The target is a rhodanese-like domain from a bacterial protein, a member of a fold best known for sulfur-transfer chemistry. Nothing here is measured in a binding assay: structures and outcomes alike are computed predictions.

Target sequence: MSHTPARPPAEGYAGDVSPEQAWAWVQAGEAVLIDVRSDAEREWVGYVPGAIGLAWKQWPGMTLNPAFDTGLQAAASAAPDKKLVLLCRSGVRSIAAARRATELGLSAYNILEGFEGDADAQGHRGRLGGWRYRGLPWKQY

The starting binder is a helical miniprotein of 86 residues, and it is the first parent sequence. Each variant is built on the parent sequence of the moment, which changes only when a variant is predicted to bind better.

Starting binder sequence: PAEELRRRFRRWFRRLLRSRQSRLSRRFVRFFRRNGRAAPRRFRREDWDEFEARFRAEGGETEDDQDELRLLREFMRYYLQLQRAA

Predicted complex (target, then binder):
């Protein structure tokens, strides 16, 4: 059974966008891509070149990043006319981060499906959706 | 290459040992200390497999637990690469 695209309504943040729409905005100079995965994920799993890394939670512990607010405000200030688009593993953590942006007086979109996408019935990510599955640019160290 | 990998490993190893907020970190510190003084230099693959198996058997099923275990596997990969390069 494929992962259903149905999602809850966007509440408390700017909205949801597909990976393709987010990338289109970035390519047009209309958005700043912010990867809110842990820095371990960016280092060990892969990353999007040009994205700002700003973890919502950090490994080990998966505890909230105390520098998140300041980092987000800095990113917004550096690009005041651009949308903020937030990328996580599967599109779940980035909702929390986008809601935090609203609490800070900022506007941020959640990128559906995230970098790796949801796991399939065999526990493999990248087969149902995600930045990588969609063929968008990414690299590994 | 090998020096860069060693530097990255030491940074992550230090972070893992200093973290007290997760079952992974607390169990890793306990497991690590059972092998003697502060920093055993040569955990074998079997030692890591045993640690992972125990953590999996005792761990919960939350997304945070899954993320912890997944990233532990990537950390072990770095460590085993260092042993082969040495």
């Amino acid at each position: 059974m494929s992962h259903t695209p149905a999602r809850p309504p966007a509440e408390g943040y700017a909205g949801d966008v597909s990976p393709e729409q987010a990338w289109a905005w970035v390519q047009a100079g209309e958005a700043v891509l912010i990867d809110v995965r842990s820095d371990a994920e960016r280092e060990w799993v892969g990353y999007v070149p040009g994205a700002i890394g700003l973890a919502w939670k950090q490994w080990p512990g998966m505890t909230l990043n105390p520098a998140f607010d300041t980092g987000l405000q800095a990113a917004a200030s550096a690009a005041p006319d651009k949308k903020l688009v937030l990328l996580c593993r599967s599109g779940v953590r980035s909702i929390a981060a986008a809601r935090r942006a609203t609490e800070l007086g900022l506007s941020a979109y959640n990128i559906l499906e995230g970098f790796e996408g949801d796991a399939d019935a065999q526990g493999h990510r990248g087969r149902l959706g995600g930045w990588r599955y969609r063929g968008l640019p990414w690299k590994q160290y | 290459p090998a020096e860069e990998l060693r530097r990255r490993f030491r940074r992550w190893f230090r972070r893992l040992l200093r973290s007290r907020q997760s079952r992974l970190s607390r169990r890793f510190v306990r497991f690590f200390r059972r092998n003697g003084r502060a920093a055993p230099r040569r955990f074998r693959r079997e030692d890591w497999d045993e640690f992972e198996a125990r953590f999996r058997a005792e761990g919960g099923e939350t997304e945070d637990d899954q993320d912890e275990l997944r990233l532990l596997r990537e950390f072990m990969r770095y460590y085993l690469q260092l042993q082969r390069a040495a």

The site on the target mixes greasy and charged surface. Target Trp44, Trp59, Pro60 and Met62 offer broad nonpolar faces. Around them sit acidic residues (target Glu41, Glu43 and Glu116) and basic ones (target Lys57, Arg89, Arg93 and Arg132). The binder meets this surface mainly with helix 1 and helix 4, helped by the loop after helix 1 and the start of helix 2.

The first variant pairs p.Leu24Pro with p.Asp67Glu. In the parent sequence, Leu24 of helix 2 rests against target Trp59. Asp67, on helix 4, touches target Met62 and forms a salt bridge with target Arg89, but lies close to the like-charged target Glu41. On the matter of p.Leu24Pro with p.Asp67Glu, binding is predicted to suffer. The model gives no trustworthy placement, so new contacts cannot be read. Glutamate keeps the negative charge near target Glu41, which may be part of the problem, but the two mutations are not separated. The parent sequence stays.

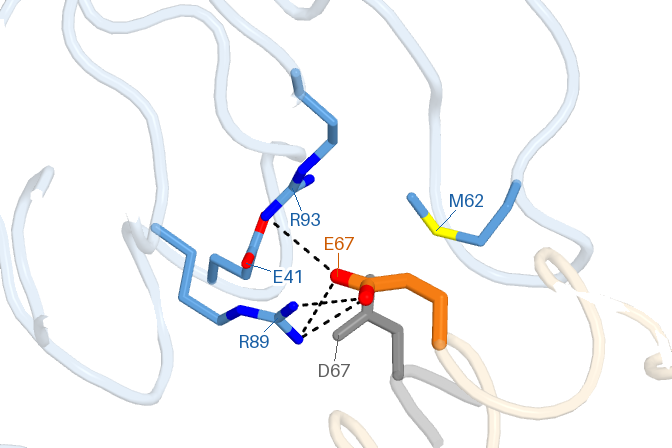
Close-up of p.Asp67Glu, with the old side chain in gray, the new one in orange and target residues Glu41, Met62, Arg89 and Arg93 in blue. Throughout, dashed lines are the polar contacts of just the one model drawn; some don't hold up in repeat predictions, and the text doesn't count them.

The next variant combines p.Arg10Leu, p.Ser22Thr and p.Leu71Val. Arg10 on helix 1 has no lasting contact with the target, Ser22 in the loop touches target Gly61, and Leu71 on helix 4 covers target Ala40, Glu41, Trp44 and Trp59. The affinity conferred by the three together is predicted to trail far behind that of the parent sequence. No reliable pose emerges, and the old contacts do not show which mutation is responsible. The parent sequence is kept.

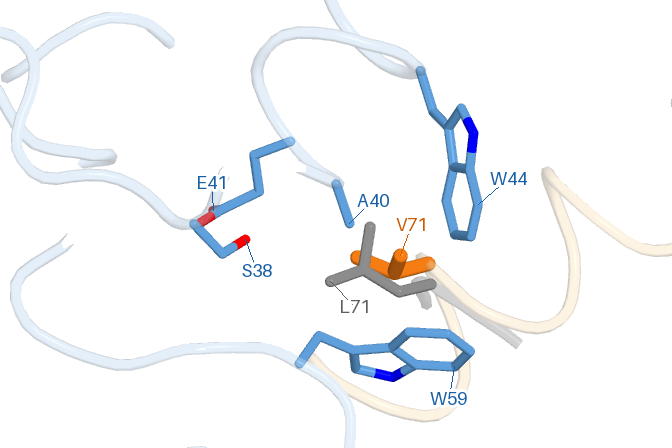
Close-up of p.Leu71Val, the variant laid onto the parent pose, with target residues Ser38, Ala40, Glu41, Trp44 and Trp59.

Now p.Glu74Arg and p.Tyr78His are made together on helix 4, where both original side chains lie against target Trp44. The pair, applied to this binder, yields a predicted looser binder of the target. Arg74 hydrogen-bonds to the backbone of target Trp44, and His78 still packs against that tryptophan. Elsewhere, binder Arg15 loses its salt bridge with target Asp39, while binder Arg8 gains a hydrogen bond to the backbone of target Glu43. With contacts both won and lost, the reason stays open. The parent sequence is unchanged.

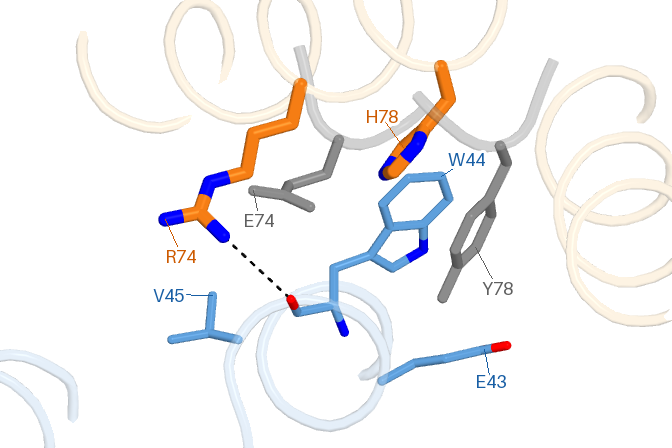
Close-up of p.Glu74Arg and p.Tyr78His, with target residues Glu43, Trp44 and Val45.

Then come p.Arg15Tyr and p.Leu71Lys. Arg15, on helix 1, forms a salt bridge with target Asp39 and hydrogen-bonds to the backbone of target Trp59. Leu71 holds the greasy position described above. On the matter of p.Arg15Tyr with p.Leu71Lys, binding is predicted to suffer badly. No dependable pose is found. A likely contributor is lysine's charge, poorly suited to a spot between two target tryptophans, though the tyrosine is not ruled out. The variant is set aside.

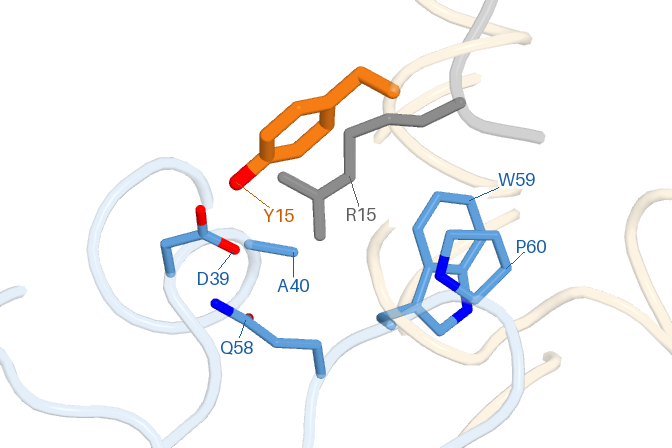
Close-up of p.Arg15Tyr, the variant laid onto the parent pose, with target residues Asp39, Ala40, Gln58, Trp59 and Pro60.

Here p.Leu71Val is tested alone, at the helix 4 position that touches target Ala40, Glu41, Trp44 and Trp59. The affinity conferred by p.Leu71Val is predicted to exceed that of the parent sequence. Val71 keeps its contacts with target Ala40, Glu41 and Trp59 but leaves Trp44, which binder Leu5 and Arg8 now reach. The smaller side chain probably keeps the nonpolar match while letting helix 1 settle closer to target Trp44. It also follows that the earlier triple variant fails through p.Arg10Leu, p.Ser22Thr or the combination, not through valine alone. The sequence with Val71 becomes the parent sequence.

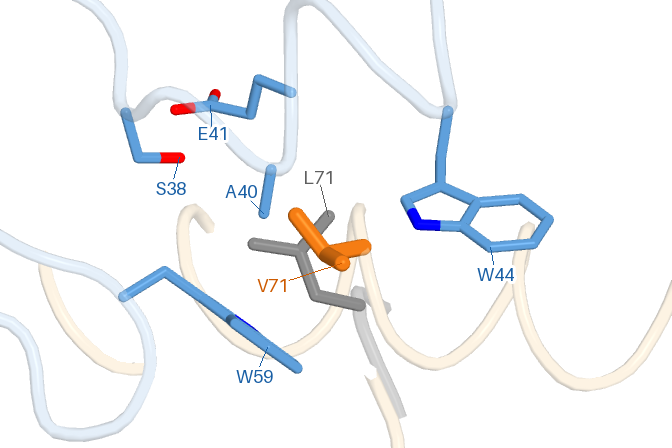
Close-up of p.Leu71Val, with target residues Ser38, Ala40, Glu41, Trp44 and Trp59.

On this new parent, p.Arg15His is joined to p.Glu68Arg. Arg15 still pairs with target Asp39 and touches target Trp59. Glu68, on helix 4, packs against target Trp59, Pro60 and Met62 and hydrogen-bonds to the backbone of target Gly61. The two mutations, applied to this binder, yield a much looser binder of the target, by prediction. The pose cannot be trusted. Arg68 reverses a charge in a well-used position, but the contacts do not say which change does the harm. Val71 remains the only change carried forward.

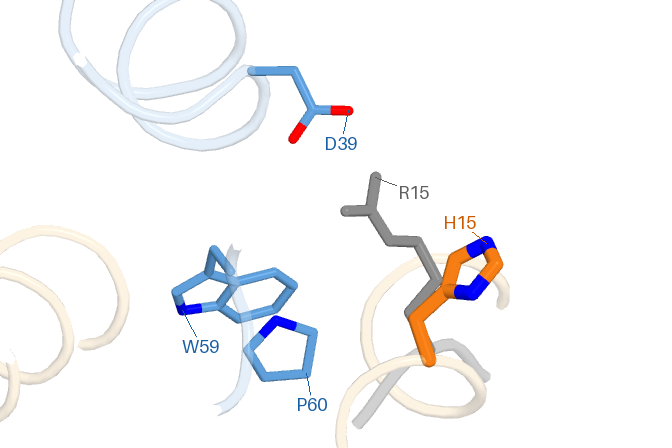
Close-up of p.Arg15His, the variant laid onto the parent pose, with target residues Asp39, Trp59 and Pro60.

A single mutation follows, p.Leu16Ala on helix 1, where Leu16 packs against target Trp59 and Pro60. On the matter of p.Leu16Ala, binding is predicted to suffer severely. No firm placement remains. Since nothing else changes, the loss belongs to this position, and the probable reason is that alanine is too small to cover the greasy surface leucine fills. Leu16 is retained.

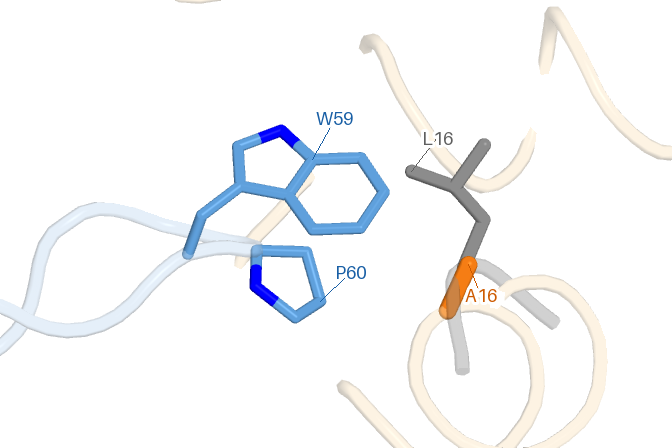
Close-up of p.Leu16Ala, with target residues Trp59 and Pro60.

The next variant carries p.Ser19Asp, p.Gln21Met and p.Arg70Glu. In the loop, Ser19 touches target Pro60 and Gln21 touches target Thr63. On helix 4, Arg70 packs against target Val45, Arg89 and Glu116 and forms a salt bridge with Glu116, despite the nearby like charge of target Arg132. The affinity conferred by this trio is predicted to fall far short of the parent sequence's. No usable pose is returned. Glu70 would replace attraction to target Glu116 with repulsion, a plausible cause, but the loop mutations could share it. The parent sequence holds.

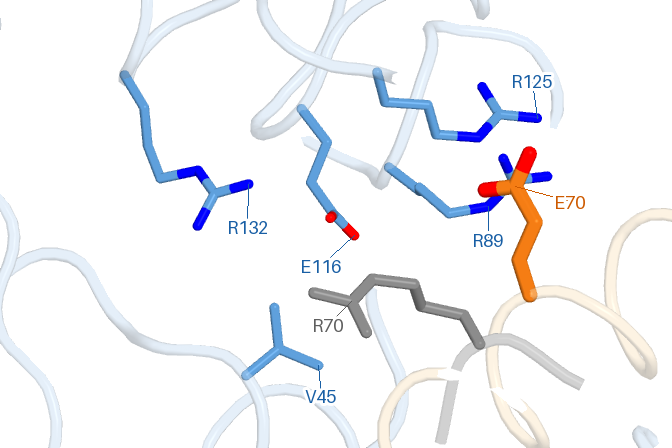
Close-up of p.Arg70Glu, the variant laid onto the parent pose, with target residues Val45, Arg89, Glu116, Arg125 and Arg132.

Three mutations now go in together: p.Arg15Ile, p.Asp67Ile and p.Tyr78Arg. Arg15 pairs with target Asp39 and lies on target Trp59. Asp67 makes salt bridges with target Arg89 and Arg93 while sitting near target Glu41, and Tyr78 packs against target Trp44. The trio, applied to this binder, yields a predicted tighter binder of the target. Ile15 makes only a light contact with target Pro60. Ile67 packs against target Glu41, Met62, Arg89 and Arg93, and Arg78 keeps target Trp44 while adding a hydrogen bond to the backbone of target Tyr141. Removing the negative charge beside target Glu41 may help, though the three effects are not separated. All three join Val71 in the parent sequence.

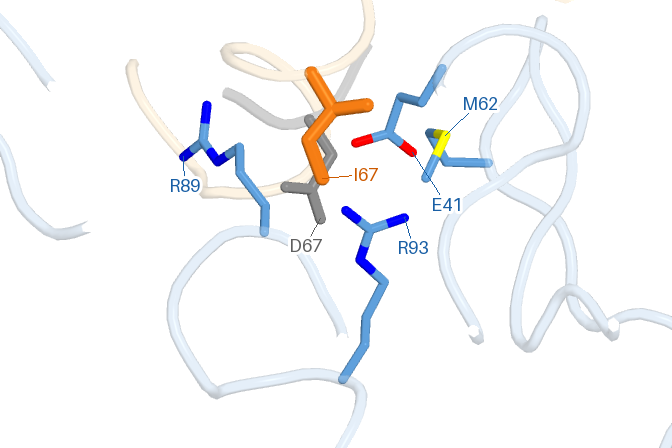
Close-up of p.Asp67Ile, with target residues Glu41, Met62, Arg89 and Arg93.

Next, p.Arg8Val is paired with p.Glu68Trp. Arg8, on helix 1, forms a salt bridge with target Glu43, hydrogen-bonds to its backbone, and packs against target Trp44 and Tyr141. Glu68 hydrogen-bonds to target Trp59 and to the backbone of target Gly61, and also touches target Pro60 and Met62. On the matter of p.Arg8Val with p.Glu68Trp, binding is predicted to suffer heavily. Val8 keeps only target Trp44, and Trp68 only target Trp59. Neither new side chain can replace the lost salt bridge, a likely part of the cost, but the shares cannot be divided. The parent sequence stands.

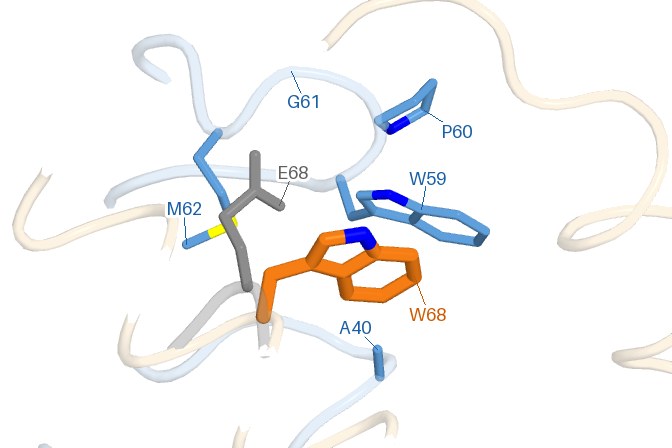
Close-up of p.Glu68Trp, with target residues Ala40, Trp59, Pro60, Gly61 and Met62.

The following variant holds p.Leu16Lys, p.Glu63Ala and p.Arg78Leu. Leu16 covers target Trp59 and Pro60. Glu63, on helix 4, forms a salt bridge with target Arg89 and a hydrogen bond to target Ser90. Arg78 packs against target Trp44 and hydrogen-bonds to the backbone of target Tyr141. The affinity conferred by the three is predicted to trail the parent sequence's by a wide margin. The model settles on no credible pose. Placing lysine's charge against the greasy surface under residue 16 probably hurts, but the other two mutations also remove polar contacts. None is adopted.

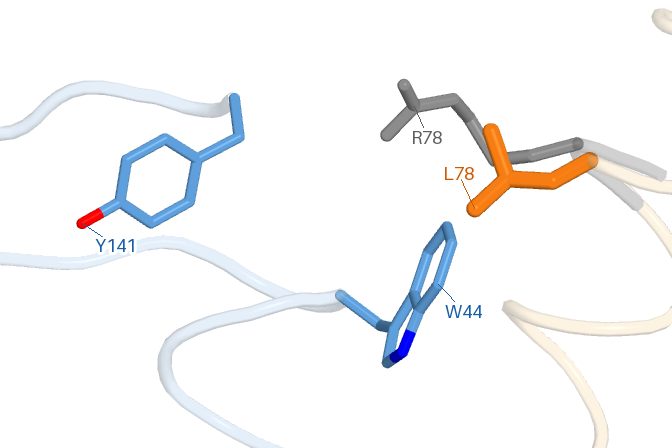
Close-up of p.Arg78Leu, the variant laid onto the parent pose, with target residues Trp44 and Tyr141.

Now p.Leu17Glu, p.Arg44Thr and p.Glu68Gln are combined. Leu17 on helix 1 and Arg44 in a loop have no lasting target contact, whereas Glu68 has the hydrogen bonds and packing just described. The trio, applied to this binder, yields a binder predicted to be about equivalent to the parent sequence. Glu17 and Thr44 still miss the target. Gln68 packs against target Trp59 and Met62 without the former hydrogen bonds. Why that loss costs so little is not visible in the contacts. The parent sequence is not replaced.

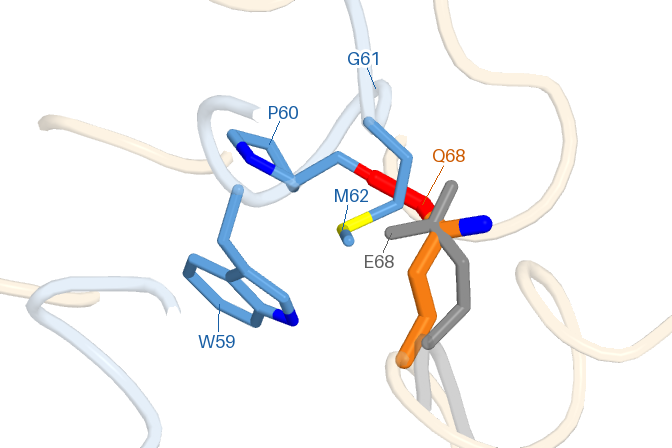
Close-up of p.Glu68Gln, with target residues Trp59, Pro60, Gly61 and Met62.

p.Glu68Gln is then made alone, against the same set of contacts with target Trp59, Pro60, Gly61 and Met62. On the matter of p.Glu68Gln, binding is predicted to suffer. Gln68 keeps the hydrogen bond to the backbone of target Gly61 and packs against target Trp59 and Met62, but its hydrogen bonds to Trp59 are gone, which may explain the drop. Glu68 stays in the parent sequence.

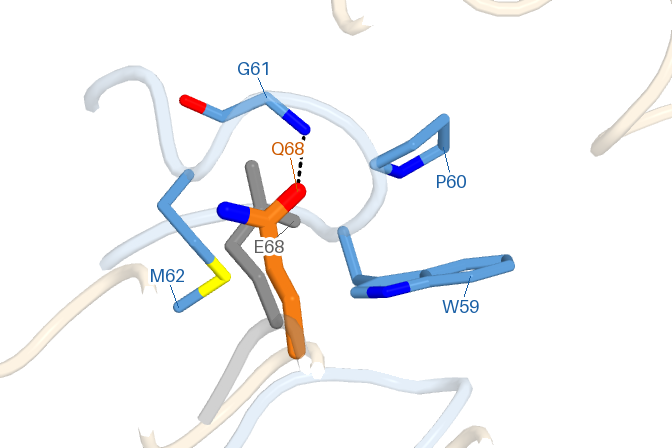
Close-up of p.Glu68Gln as a single mutation, with target residues Trp59, Pro60, Gly61 and Met62.

Next are p.Leu24Tyr and p.Phe75Leu. Leu24 touches target Trp59 from helix 2, and Phe75 packs against target Trp44 from helix 4. The affinity conferred by the pair is predicted to trail that of the parent sequence. Tyr24 loses the target, while Leu75 reaches both target Trp44 and Trp59. Leucine lacks the aromatic ring that phenylalanine sets against tryptophan, a possible reason, though residue 24 may contribute as well. Both original residues remain.

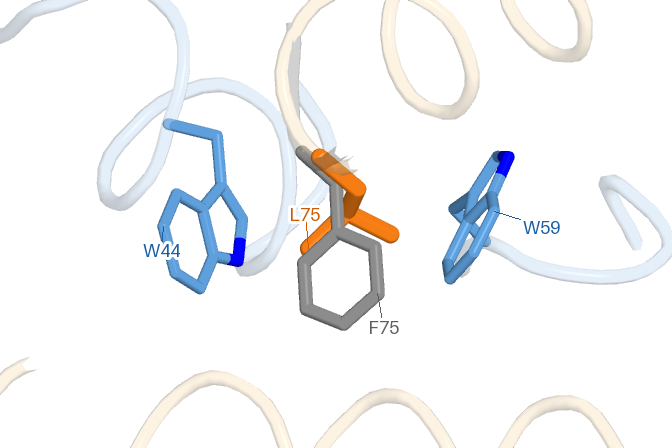
Close-up of p.Phe75Leu, with target residues Trp44 and Trp59.

p.Trp12Thr is now added alongside p.Glu68Gln. Trp12, on helix 1, packs against target Asp39, Ala40, Glu43, Trp44 and Trp59, and Glu68 keeps its usual contacts. The two, applied to this binder, yield a predicted tighter binder of the target. Thr12 hydrogen-bonds to target Trp44 and still touches target Trp59. Gln68 packs against target Trp59, Pro60 and Met62 and hydrogen-bonds to the backbone of Pro60. As p.Glu68Gln alone is predicted to weaken binding, threonine appears to supply the gain, at least with Gln68 present. The contacts do not fully explain why losing so large a side chain helps. Both mutations enter the parent sequence.

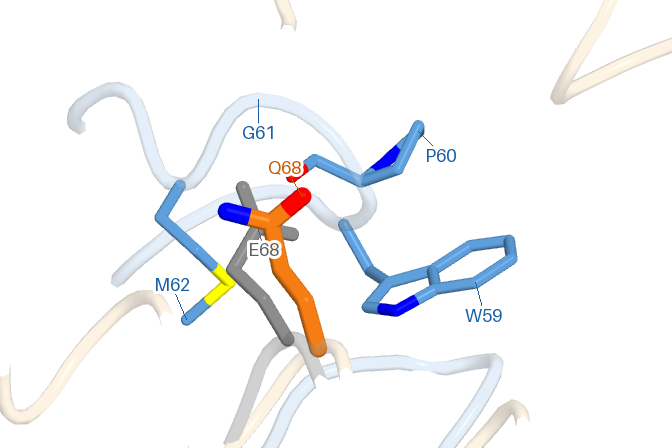
Close-up of p.Glu68Gln, made with p.Trp12Thr, with target residues Trp59, Pro60, Gly61 and Met62.

On this parent, p.Pro40Ala changes a loop residue that does not touch the target. On the matter of p.Pro40Ala, binding is predicted to suffer. Ala40 of the binder makes no contact either, yet binder Arg8 loses its hydrogen bond to the backbone of target Tyr141 and Gln68 no longer packs against target Trp59. Proline stiffens a loop more than alanine does, so the effect may be indirect. Pro40 is kept.

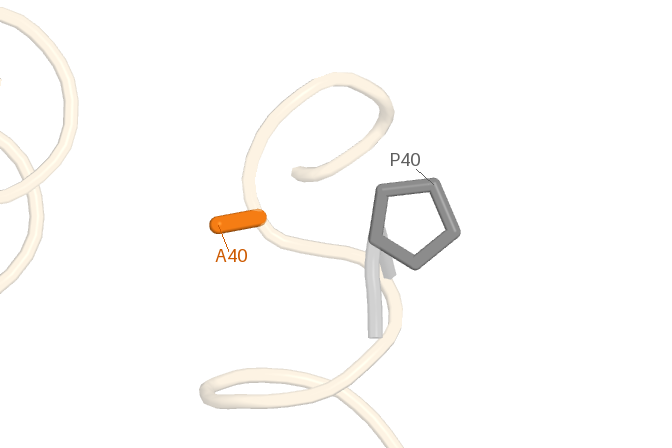
Close-up of p.Pro40Ala, the old binder laid onto the new pose, with no target residue near enough to be drawn.

Then p.Glu46Ala is combined with p.Phe75Leu. Glu46, on helix 3, is away from the target, and Phe75 packs against target Trp44. The affinity conferred by this pair is predicted to trail that of the parent sequence. Ala46 remains out of contact and Leu75 still packs against target Trp44, but binder Arg8 loses its hydrogen bond to the backbone of target Tyr141, and Ile15 loses target Trp59. The missing aromatic ring at residue 75 is again a reasonable suspect, not a proven one. The parent sequence is unchanged.

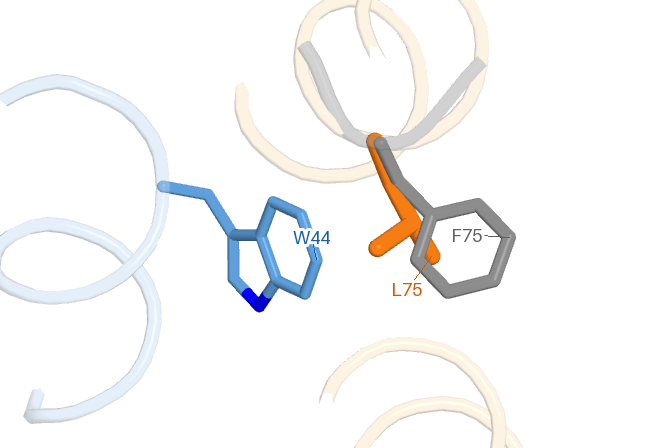
Close-up of p.Phe75Leu, with target residue Trp44.

The best design overall is therefore the parent sequence carrying p.Trp12Thr, p.Arg15Ile, p.Asp67Ile, p.Glu68Gln, p.Leu71Val and p.Tyr78Arg. It is predicted to bind far better than the starting binder.

Final binder sequence: PAEELRRRFRRTFRILLRSRQSRLSRRFVRFFRRNGRAAPRRFRREDWDEFEARFRAEGGETEDDQIQLRVLREFMRRYLQLQRAA

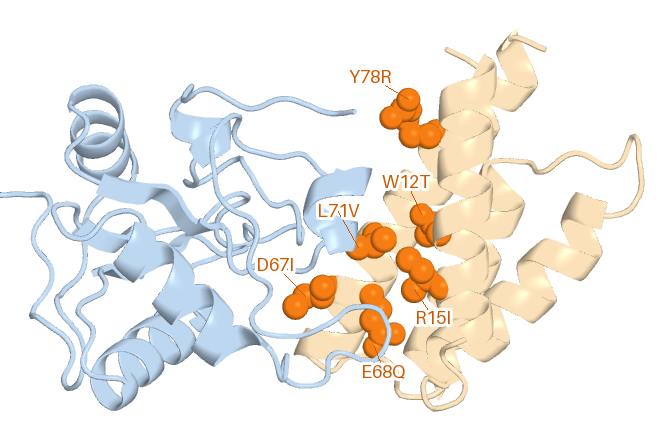
The whole final complex, with the target in pale blue, the binder in pale orange and the side chains that differ from the start as orange spheres.

What the predictions favor is a greasy core with well-placed charges around it. The clearest position is binder residue 16, which wants a leucine-sized nonpolar side chain against target Trp59 and Pro60; alanine alone is predicted to be very costly, and lysine fails in company. Residue 71 wants a compact nonpolar side chain, with valine favored over leucine and lysine doing badly in a pair. Phenylalanine looks worth keeping at residue 75 against target Trp44, although leucine is only tried alongside other mutations.

Around that core, arginine at residue 8 suits target Glu43 and the backbone of target Tyr141, and arginine at residue 70 suits target Glu116; the variants that remove them fare far worse, but never as single mutations. Residue 67, near target Glu41, seems better nonpolar than acidic. Isoleucine at 15 and arginine at 78 belong to the same favorable trio, so their separate worth is unknown. Residue 68 depends on its setting: glutamine is predicted to weaken binding alone yet serves well beside Thr12, while arginine and tryptophan appear only in variants that fail badly.

The things to avoid, then, are shrinking or charging the leucine at 16, putting a charge at 71, and reversing the charge at 70. Loop residues away from the target also deserve care, since replacing Pro40 is predicted to weaken binding without touching the interface directly.